The patch that this nanobody covers on its target, an MmcQ/YjbR family DNA-binding protein, is built from two loops and the helices and strands beside them. It mixes hydrophobic side chains with charged and polar ones.

Target sequence: MNAKDFRRIALRMEGAEEGSHMGAVDFRVGGRIFATLAHEKEGYGNLMLTPEQQAAFVAELPEVFLPVHGGWGKNGATHVRLAIVTEDVLEGALRTAWKLRIEKSSKTGKKVSMKKGGLRKARTRQKPMMDCLP

Starting nanobody: DVQLVESGGGLVQPGGSLRLSCAASGDISGISFMGWYRQAPGKQRELVATINEQGGALYADSVKGRFTISRDNAKNTVYLQMNSLRPEDTAVYYCNAIKLLGGIKPTRYWGQGTLVTVSS

Modelled complex:
């Protein structure tokens, strides 16, 4: 896979938004970064995981996952080898990083209710996939 | 279940070549990676090479430029071409298959191993 595929799959996560930090593409949910392309030139996508999640990923699939070098890696930041990773593995890994950010948001408060305003002006942006609950 | 059958091991002189084969059979749907590990006497099993469904490959640094992994998806077979063999390549070579079902937690399958001896 490549950086374009990483981007495509990261943006499948509910509420995911693309941003930039220090000149590198990042992916955010609720304003928190769960993934980046800061090491794209080395052939990596990056996941913001806990040290425990990183250890499990690296132990289970060392062919695909390795720690980021230095202090970022000690805090759980994890490379994905884009050349070898498959779509199913990448989606599962991105979902894990995304869930971590969603779960931390839940610790500080309730899940934000979906806003649907039929007569409201375009002050609130609505995502195409979040228009109504059945 | 997945069964892996290795072949192609043997005795070869330094600088020689061998080609290992590993055929997968059984419940082979969902195999994401196939590859080779090796274990020398008194050492831990180490990755040699792995290949995904799309032909993306990863090699240990110790074998880059000498070994080539390839696969035949129609036969569910992976090959390891080993060139410029050295005595330190002497090991039991194990075929490995990795099945992923909806996540990153793998089920790993191992062949019986095939002995490669590089000696003058």
């Amino acid at each position: 896979m490549n950086a374009k595929d990483f981007r495509r799959i990261a943006l499948r996560m509910e509420g995911a938004e693309e941003g930039s930090h220090m000149g590198a593409v990042d992916f955010r949910v609720g304003g928190r970064i769960f993934a980046t392309l800061a090491h794209e030139k080395e052939g990596y996508g990056n996941l913001m995981l806990t040290p425990e999640q990183q250890a499990a990923f690296v132990a289970e699939l060392p062919e695909v996952f390795l720690p980021v070098h230095g202090g970022w890696g000690k805090n759980g930041a994890t490379h994905v080898r884009l050349a070898i990773v498959t779509e199913d593995v990448l989606e599962g890994a991105l979902r894990t990083a995304w869930k971590l950010r969603i779960e931390k948001s839940s610790k500080t408060g309730k899940k934000v209710s979906m806003k649907k305003g039929g007569l409201r002006k375009a002050r609130t942006r609505q995502k195409p996939m979040m228009d109504c609950l059945p | 279940d997945v069964q892996l059958v290795e072949s192609g091991g043997g005795l070869v002189q330094p600088g020689g070549s061998l080609r290992l084969s590993c055929a997968a059979s059984g419940d082979i749907s969902g195999i994401s990676f196939m590859g080779w590990y090796r274990q020398a006497p008194g050492k831990q099993r180490e990755l040699v090479a792995t290949i995904n469904e799309q032909g993306g490959a990863l090699y240990a640094d110790s074998v880059k430029g000498r070994f080539t992994i390839s696969r035949d998806n129609a036969k569910n077979t992976v090959y390891l071409q080993m060139n410029s063999l050295r005595p330190e390549d002497t090991a039991v070579y194990y075929c490995n298959a990795i099945k992923l079902l909806g996540g990153i937690k793998p089920t790993r399958y191992w062949g019986q191993g095939t002995l490669v001896t590089v000696s003058s």

Residues are numbered sequentially along each chain, not by an antibody scheme. All structures and changes in binding here are computed, not measured in a lab. Every substitution is in the nanobody, and each variant is compared with the baseline, the best design up to that point.

## L58Y

Problem: L58, in CDR2, rests against target E63, R81 and I84. Is L58Y predicted to outperform the starting design?

Solution: Yes, it is predicted to bind better and becomes the baseline. Tyrosine lies against target R81 and hydrogen bonds to it, an interaction leucine cannot offer and a likely source of the gain.

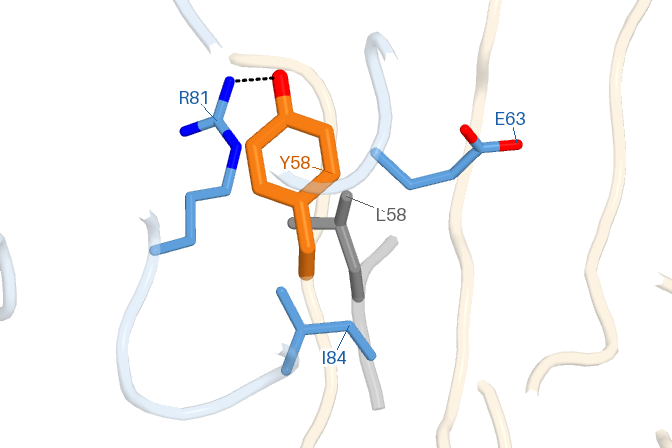
L58Y with target E63, R81 and I84, showing the old side chain in gray, the new one in orange and the target's residues in blue. These views use one predicted model apiece and draw its polar contacts as dashes; a bond that most other predictions lack is treated as absent in the text.

## I104V

Problem: I104, in CDR3, only grazes target L61 in this baseline. What happens to binding with I104V?

Solution: Predicted binding stays about level, so I104 remains. Valine brushes target E60, L61 and V89, and such light contact probably makes one carbon dispensable.

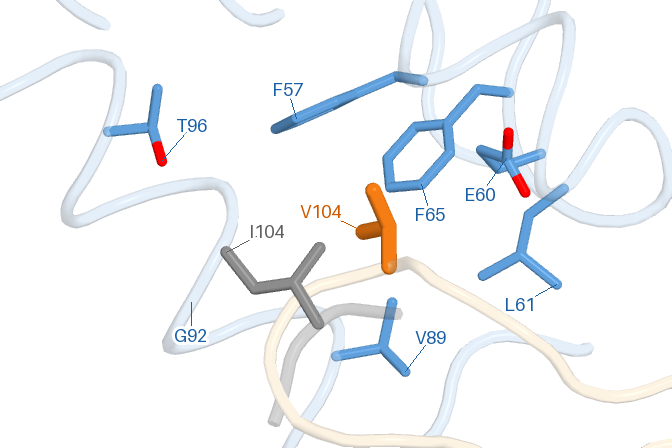
I104V with nearby target residues, including F57, E60, L61 and V89.

## F33R

Problem: F33, in CDR1, sits against target V64, I84 and T86. Is F33R positive, negative or null for predicted affinity?

Solution: Strongly negative, with no reliable docking pose. A flexible, charged side chain is probably a poor partner for this largely nonpolar patch.

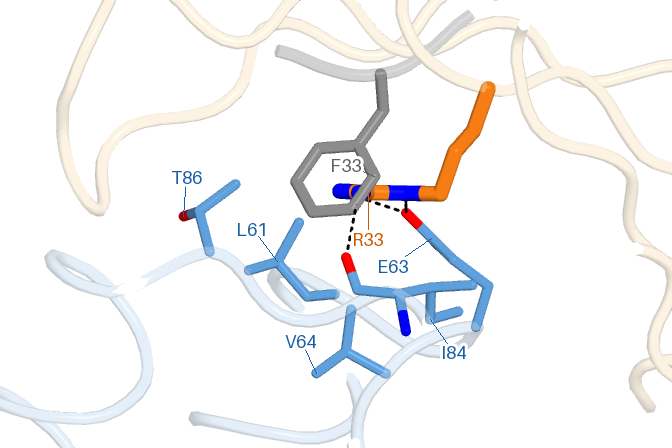
F33R with target L61, E63, V64, I84 and T86.

## F33V

Problem: F33V puts a small hydrophobic residue in place of the same ring over target V64, I84 and T86. Should it beat the baseline?

Solution: No, it is predicted to do far worse, and its placement is uncertain. Hydrophobicity alone seems insufficient, perhaps because valine cannot span the patch. F33 stays.

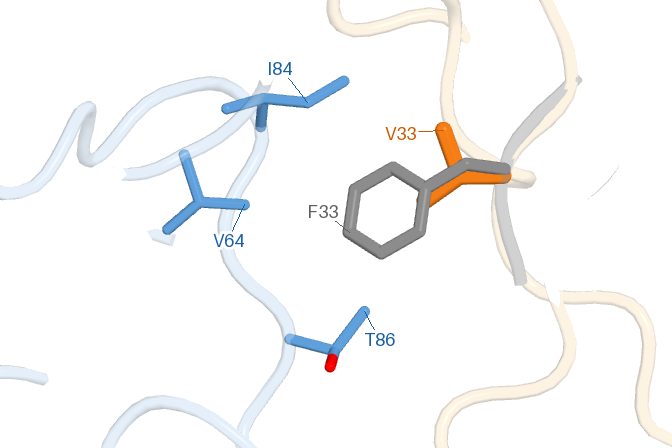
F33V overlaid on the baseline pose, with target V64, I84 and T86.

## A57E and I98W

Problem: A57, in CDR2, just reaches target I84, while I98, in CDR3, presses on target L61 and E63. How does binding respond to A57E with I98W?

Solution: It is expected to deteriorate sharply, and no convincing pose emerges. Tryptophan may crowd the interface, or glutamate may sit badly beside a hydrophobic residue. The two effects cannot be separated.

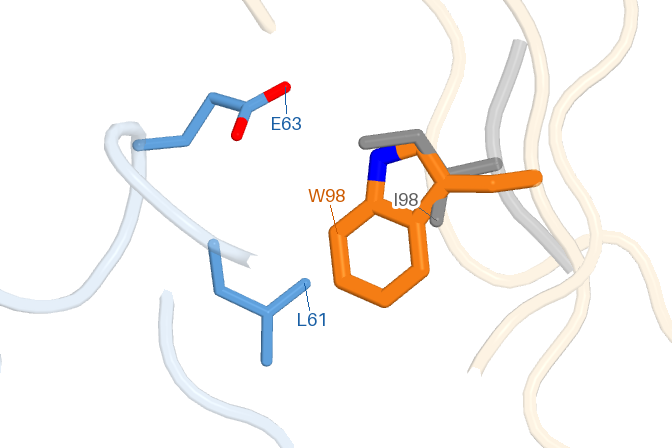
I98W with target L61 and E63.

## L100Y and R108K

Problem: In CDR3, L100 leans on target V89, and R108 makes a salt bridge with target E63 and a hydrogen bond to the target's E60 backbone. How would you rate L100Y with R108K?

Solution: Strongly negative for predicted affinity, leaving no trustworthy pose. Lysine keeps the charge but may not reach both partners as arginine's forked tip does. The bulkier tyrosine could equally be responsible.

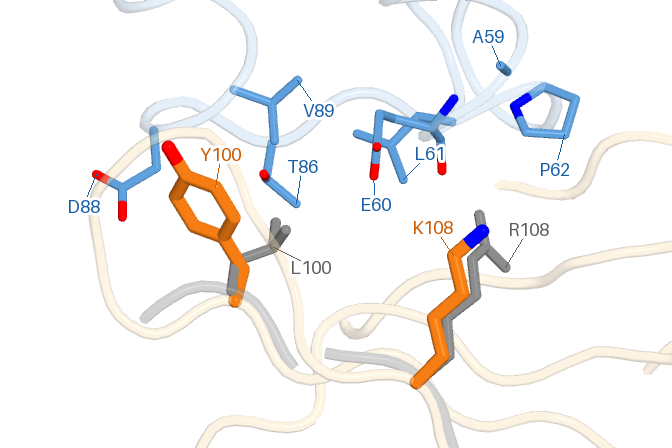
L100Y and R108K overlaid on the baseline pose, with target residues including E60, L61 and V89.

## F33L and N52R

Problem: F33 covers target V64, I84 and T86. N52, in CDR2, touches target I84 and hydrogen bonds to the backbone of target A83 and I84. Does F33L with N52R outperform the baseline?

Solution: No, predicted binding is far worse, with no dependable pose. Losing the ring fits the earlier results at position 33, but arginine may also be too long for asparagine's spot.

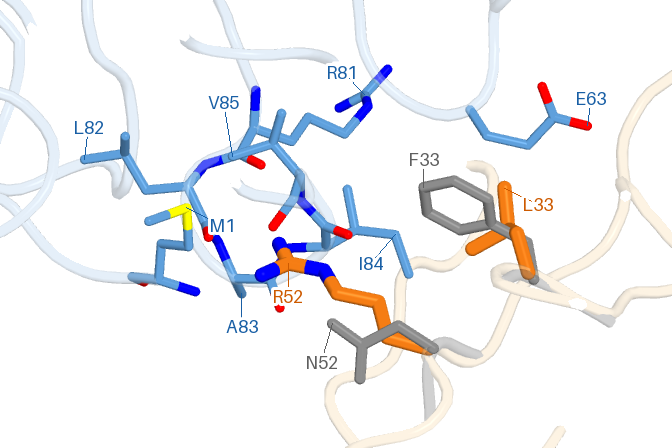
F33L and N52R overlaid on the baseline pose, with target residues including R81, A83, I84 and V85.

## Y58R and I98Q

Problem: Y58 lies against target R81 and hydrogen bonds to it, while I98 contacts target L61 and E63. What do Y58R and I98Q together do to binding?

Solution: Modelled binding falls steeply and the pose becomes uncertain. Arginine would face another positive charge in target R81, and glutamine would weaken hydrophobic contact with target L61. Either could be costly.

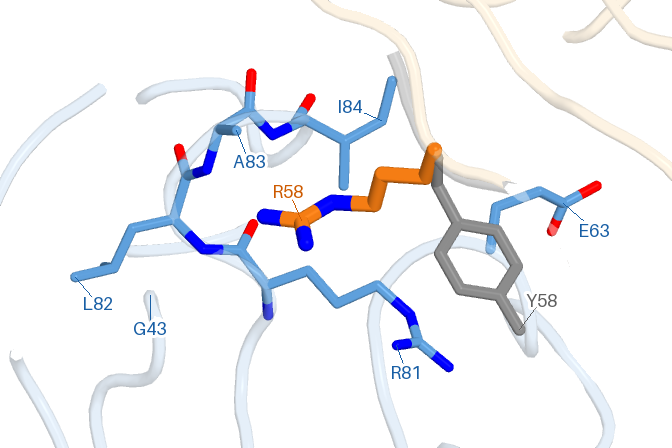
Y58R overlaid on the baseline pose, with target residues including E63, R81 and I84.

## N96L

Problem: N96, at the base of CDR3, makes only glancing contact with target E63. Is N96L positive, negative or null?

Solution: Strongly negative for predicted affinity, without a reliable pose. So faint a contact does not explain the drop. Asparagine might support the loop's shape or suit the nearby charge better.

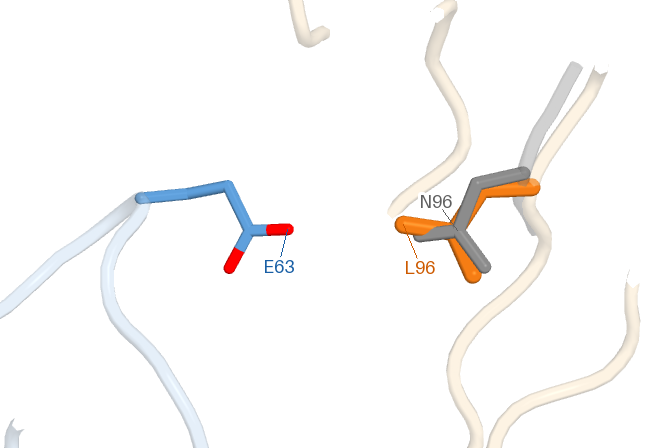
N96L with target E63.

## F33Y and P106T

Problem: F33 rests on target V64, I84 and T86, and P106, in CDR3, on target E60 and L61. Is F33Y with P106T an advance on the baseline?

Solution: Yes, it is predicted to bind far better, and both substitutions carry forward. Y33 keeps the ring's contacts and adds hydrogen bonds to the target's T86 side chain and I84 and T86 backbone.

T106 also preserves its packing and hydrogen bonds to target E60 through both side chain and backbone, which proline cannot do. Nanobody I104 now settles against target E60 too. The new bonds plausibly help, though this variant alone cannot divide the credit.

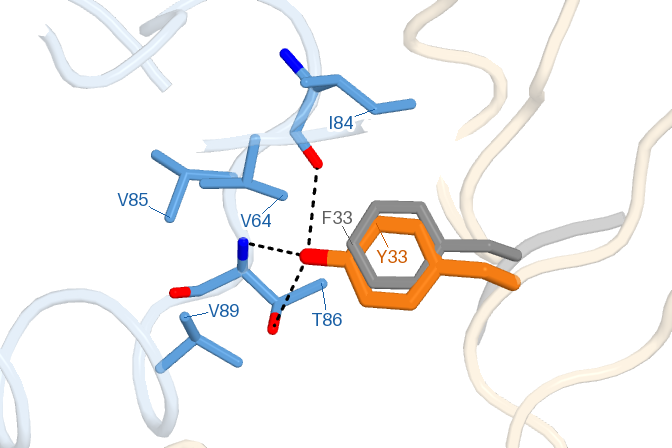
F33Y with target V64, I84, V85, T86 and V89.

## T106H

Problem: T106 hydrogen bonds to target E60 and nestles against it and target L61. What happens to binding with T106H?

Solution: It is predicted to worsen greatly, so T106 stays. Histidine still bonds to target E60 but loses the backbone hydrogen bond and the contact with target L61, which nanobody I104 picks up. Y33 also loses its bond to the target's T86 side chain. The larger ring probably prevents threonine's close fit.

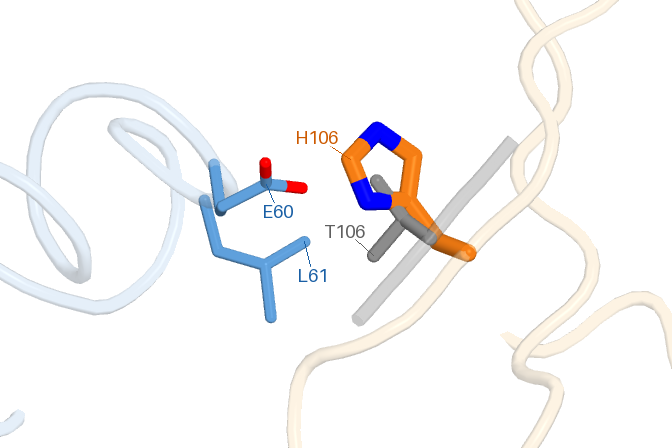
T106H with target E60 and L61.

## A57T

Problem: A57 lightly touches target A83 and I84. How does A57T rate for affinity?

Solution: Positive in the prediction, and it joins the baseline. Threonine's own contacts are just as faint and do not explain the gain. Nanobody N52 now packs against target T86, so a small adjustment of CDR2 may be involved.

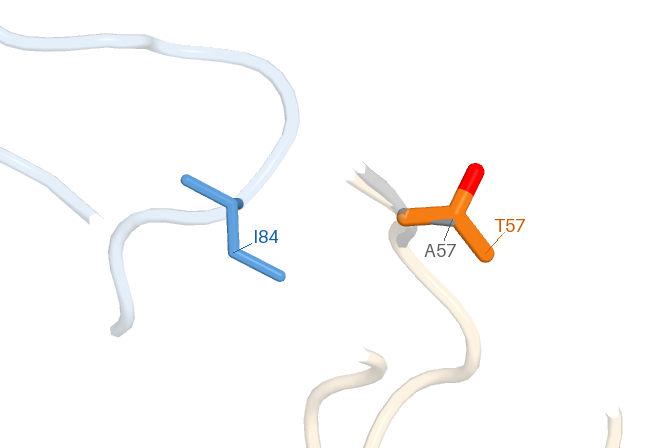
A57T with target I84.

## T107D

Problem: T107, in CDR3, has no persistent contact with the target. Does T107D outperform the baseline?

Solution: No, predicted performance is on par, and T107 is kept. Aspartate makes no lasting contact either, which probably explains why its charge is tolerated.

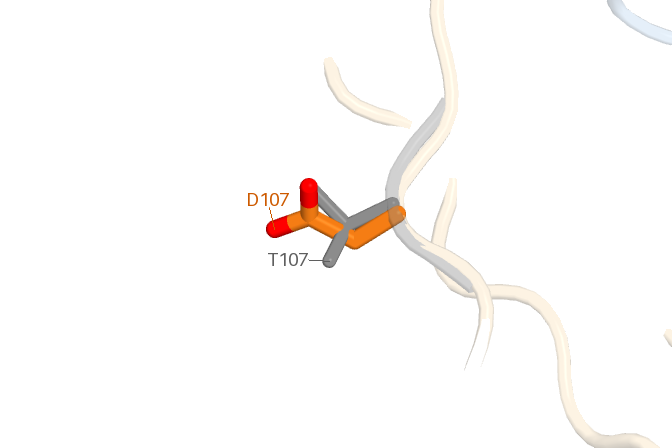
T107D, with no target residue close enough to draw.

## N52I

Problem: N52 hydrogen bonds to the target's I84 backbone and rests on target I84 and T86. How does binding change with N52I?

Solution: It is expected to stay about level, so N52 remains. Isoleucine keeps only the packing on target I84. Elsewhere in the nanobody, Y33 loses its bonds to target T86, T50 leaves target I84, and L100 gains contact with target T86. Hydrophobic contact may compensate, or the lost bonds may be worth little.

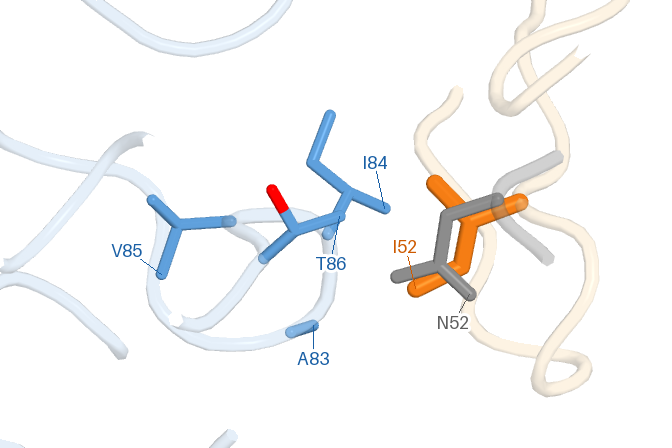
N52I with target A83, I84, V85 and T86.

## K105R

Problem: K105, in CDR3, skims target E60. Is K105R positive, negative or null?

Solution: Null for predicted affinity, leaving the baseline unchanged. Arginine has the same charge and the same marginal contact, so the target probably notices little difference.

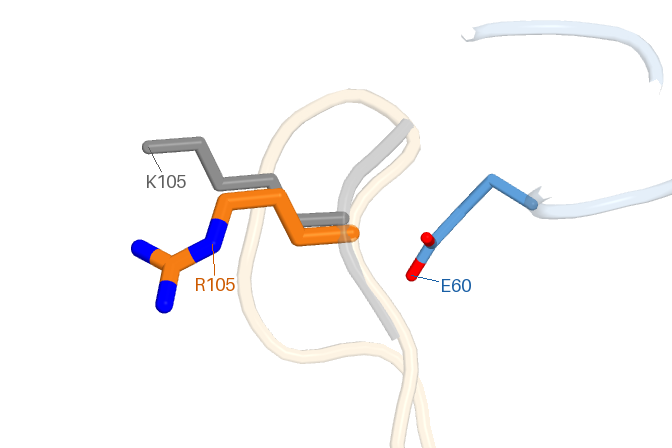
K105R with target E60.

## Y33F

Problem: Y33 covers target V64, I84 and T86 and hydrogen bonds to the latter two. Does Y33F beat the baseline?

Solution: No, the two are predicted to be on par, and Y33 is retained. Phenylalanine keeps the packing without the hydrogen bonds, while nanobody N52 loses contact with target T86. The ring therefore seems to matter more than the hydroxyl. This points to P106T as the main source of the earlier joint gain, although the baseline has since acquired A57T.

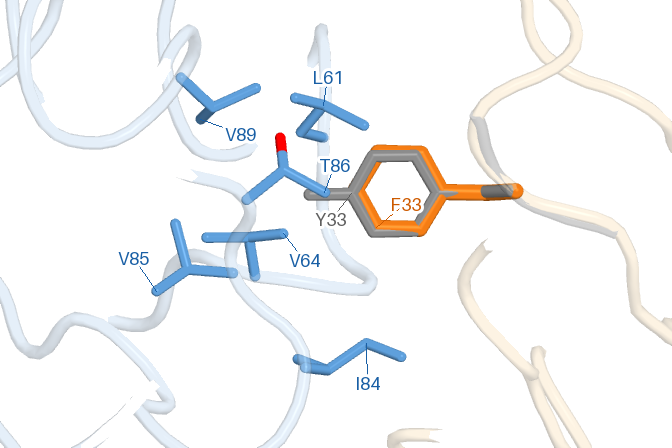
Y33F with nearby target residues, including V64, I84 and T86.

## What this target wants

The best design carries F33Y, A57T, L58Y and P106T. It is predicted to bind far better than the start, with a confidently modelled interface.

Final nanobody: DVQLVESGGGLVQPGGSLRLSCAASGDISGISYMGWYRQAPGKQRELVATINEQGGTYYADSVKGRFTISRDNAKNTVYLQMNSLRPEDTAVYYCNAIKLLGGIKTTRYWGQGTLVTVSS

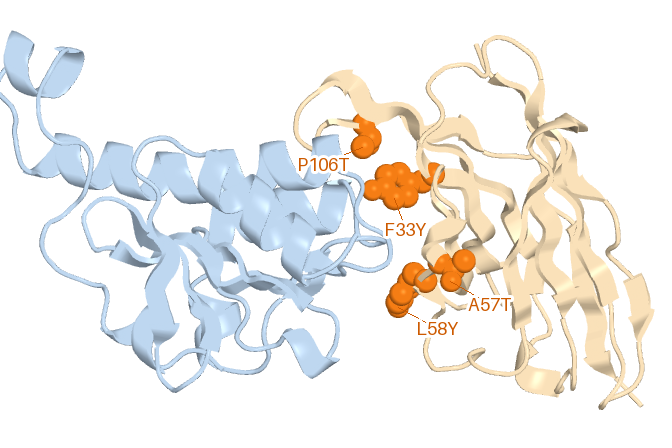
The final complex, with the target in pale blue, the nanobody in pale orange and side chains that differ from the start as orange spheres.

Around target I84, the predictions favor an aromatic ring at nanobody position 33, either phenylalanine or tyrosine. They also favor tyrosine at 58, against target R81, and threonine over alanine at 57. Position 52 accepts asparagine or isoleucine.

Along target E60 to E63, they favor a compact hydrogen-bond donor, threonine, at nanobody position 106. In the final model, nanobody R108 and Y37 give target E63 its polar partners, while I98, L100 and I104 cover target L61, V89 and F57, respectively. Conservative changes at 104 and 105 and aspartate at 107 make little predicted difference.

The predictions argue against arginine or valine at nanobody position 33, leucine at 96 and histidine at 106. They also disfavor the pairs A57E/I98W, L100Y/R108K, F33L/N52R and Y58R/I98Q, though no single member can be blamed.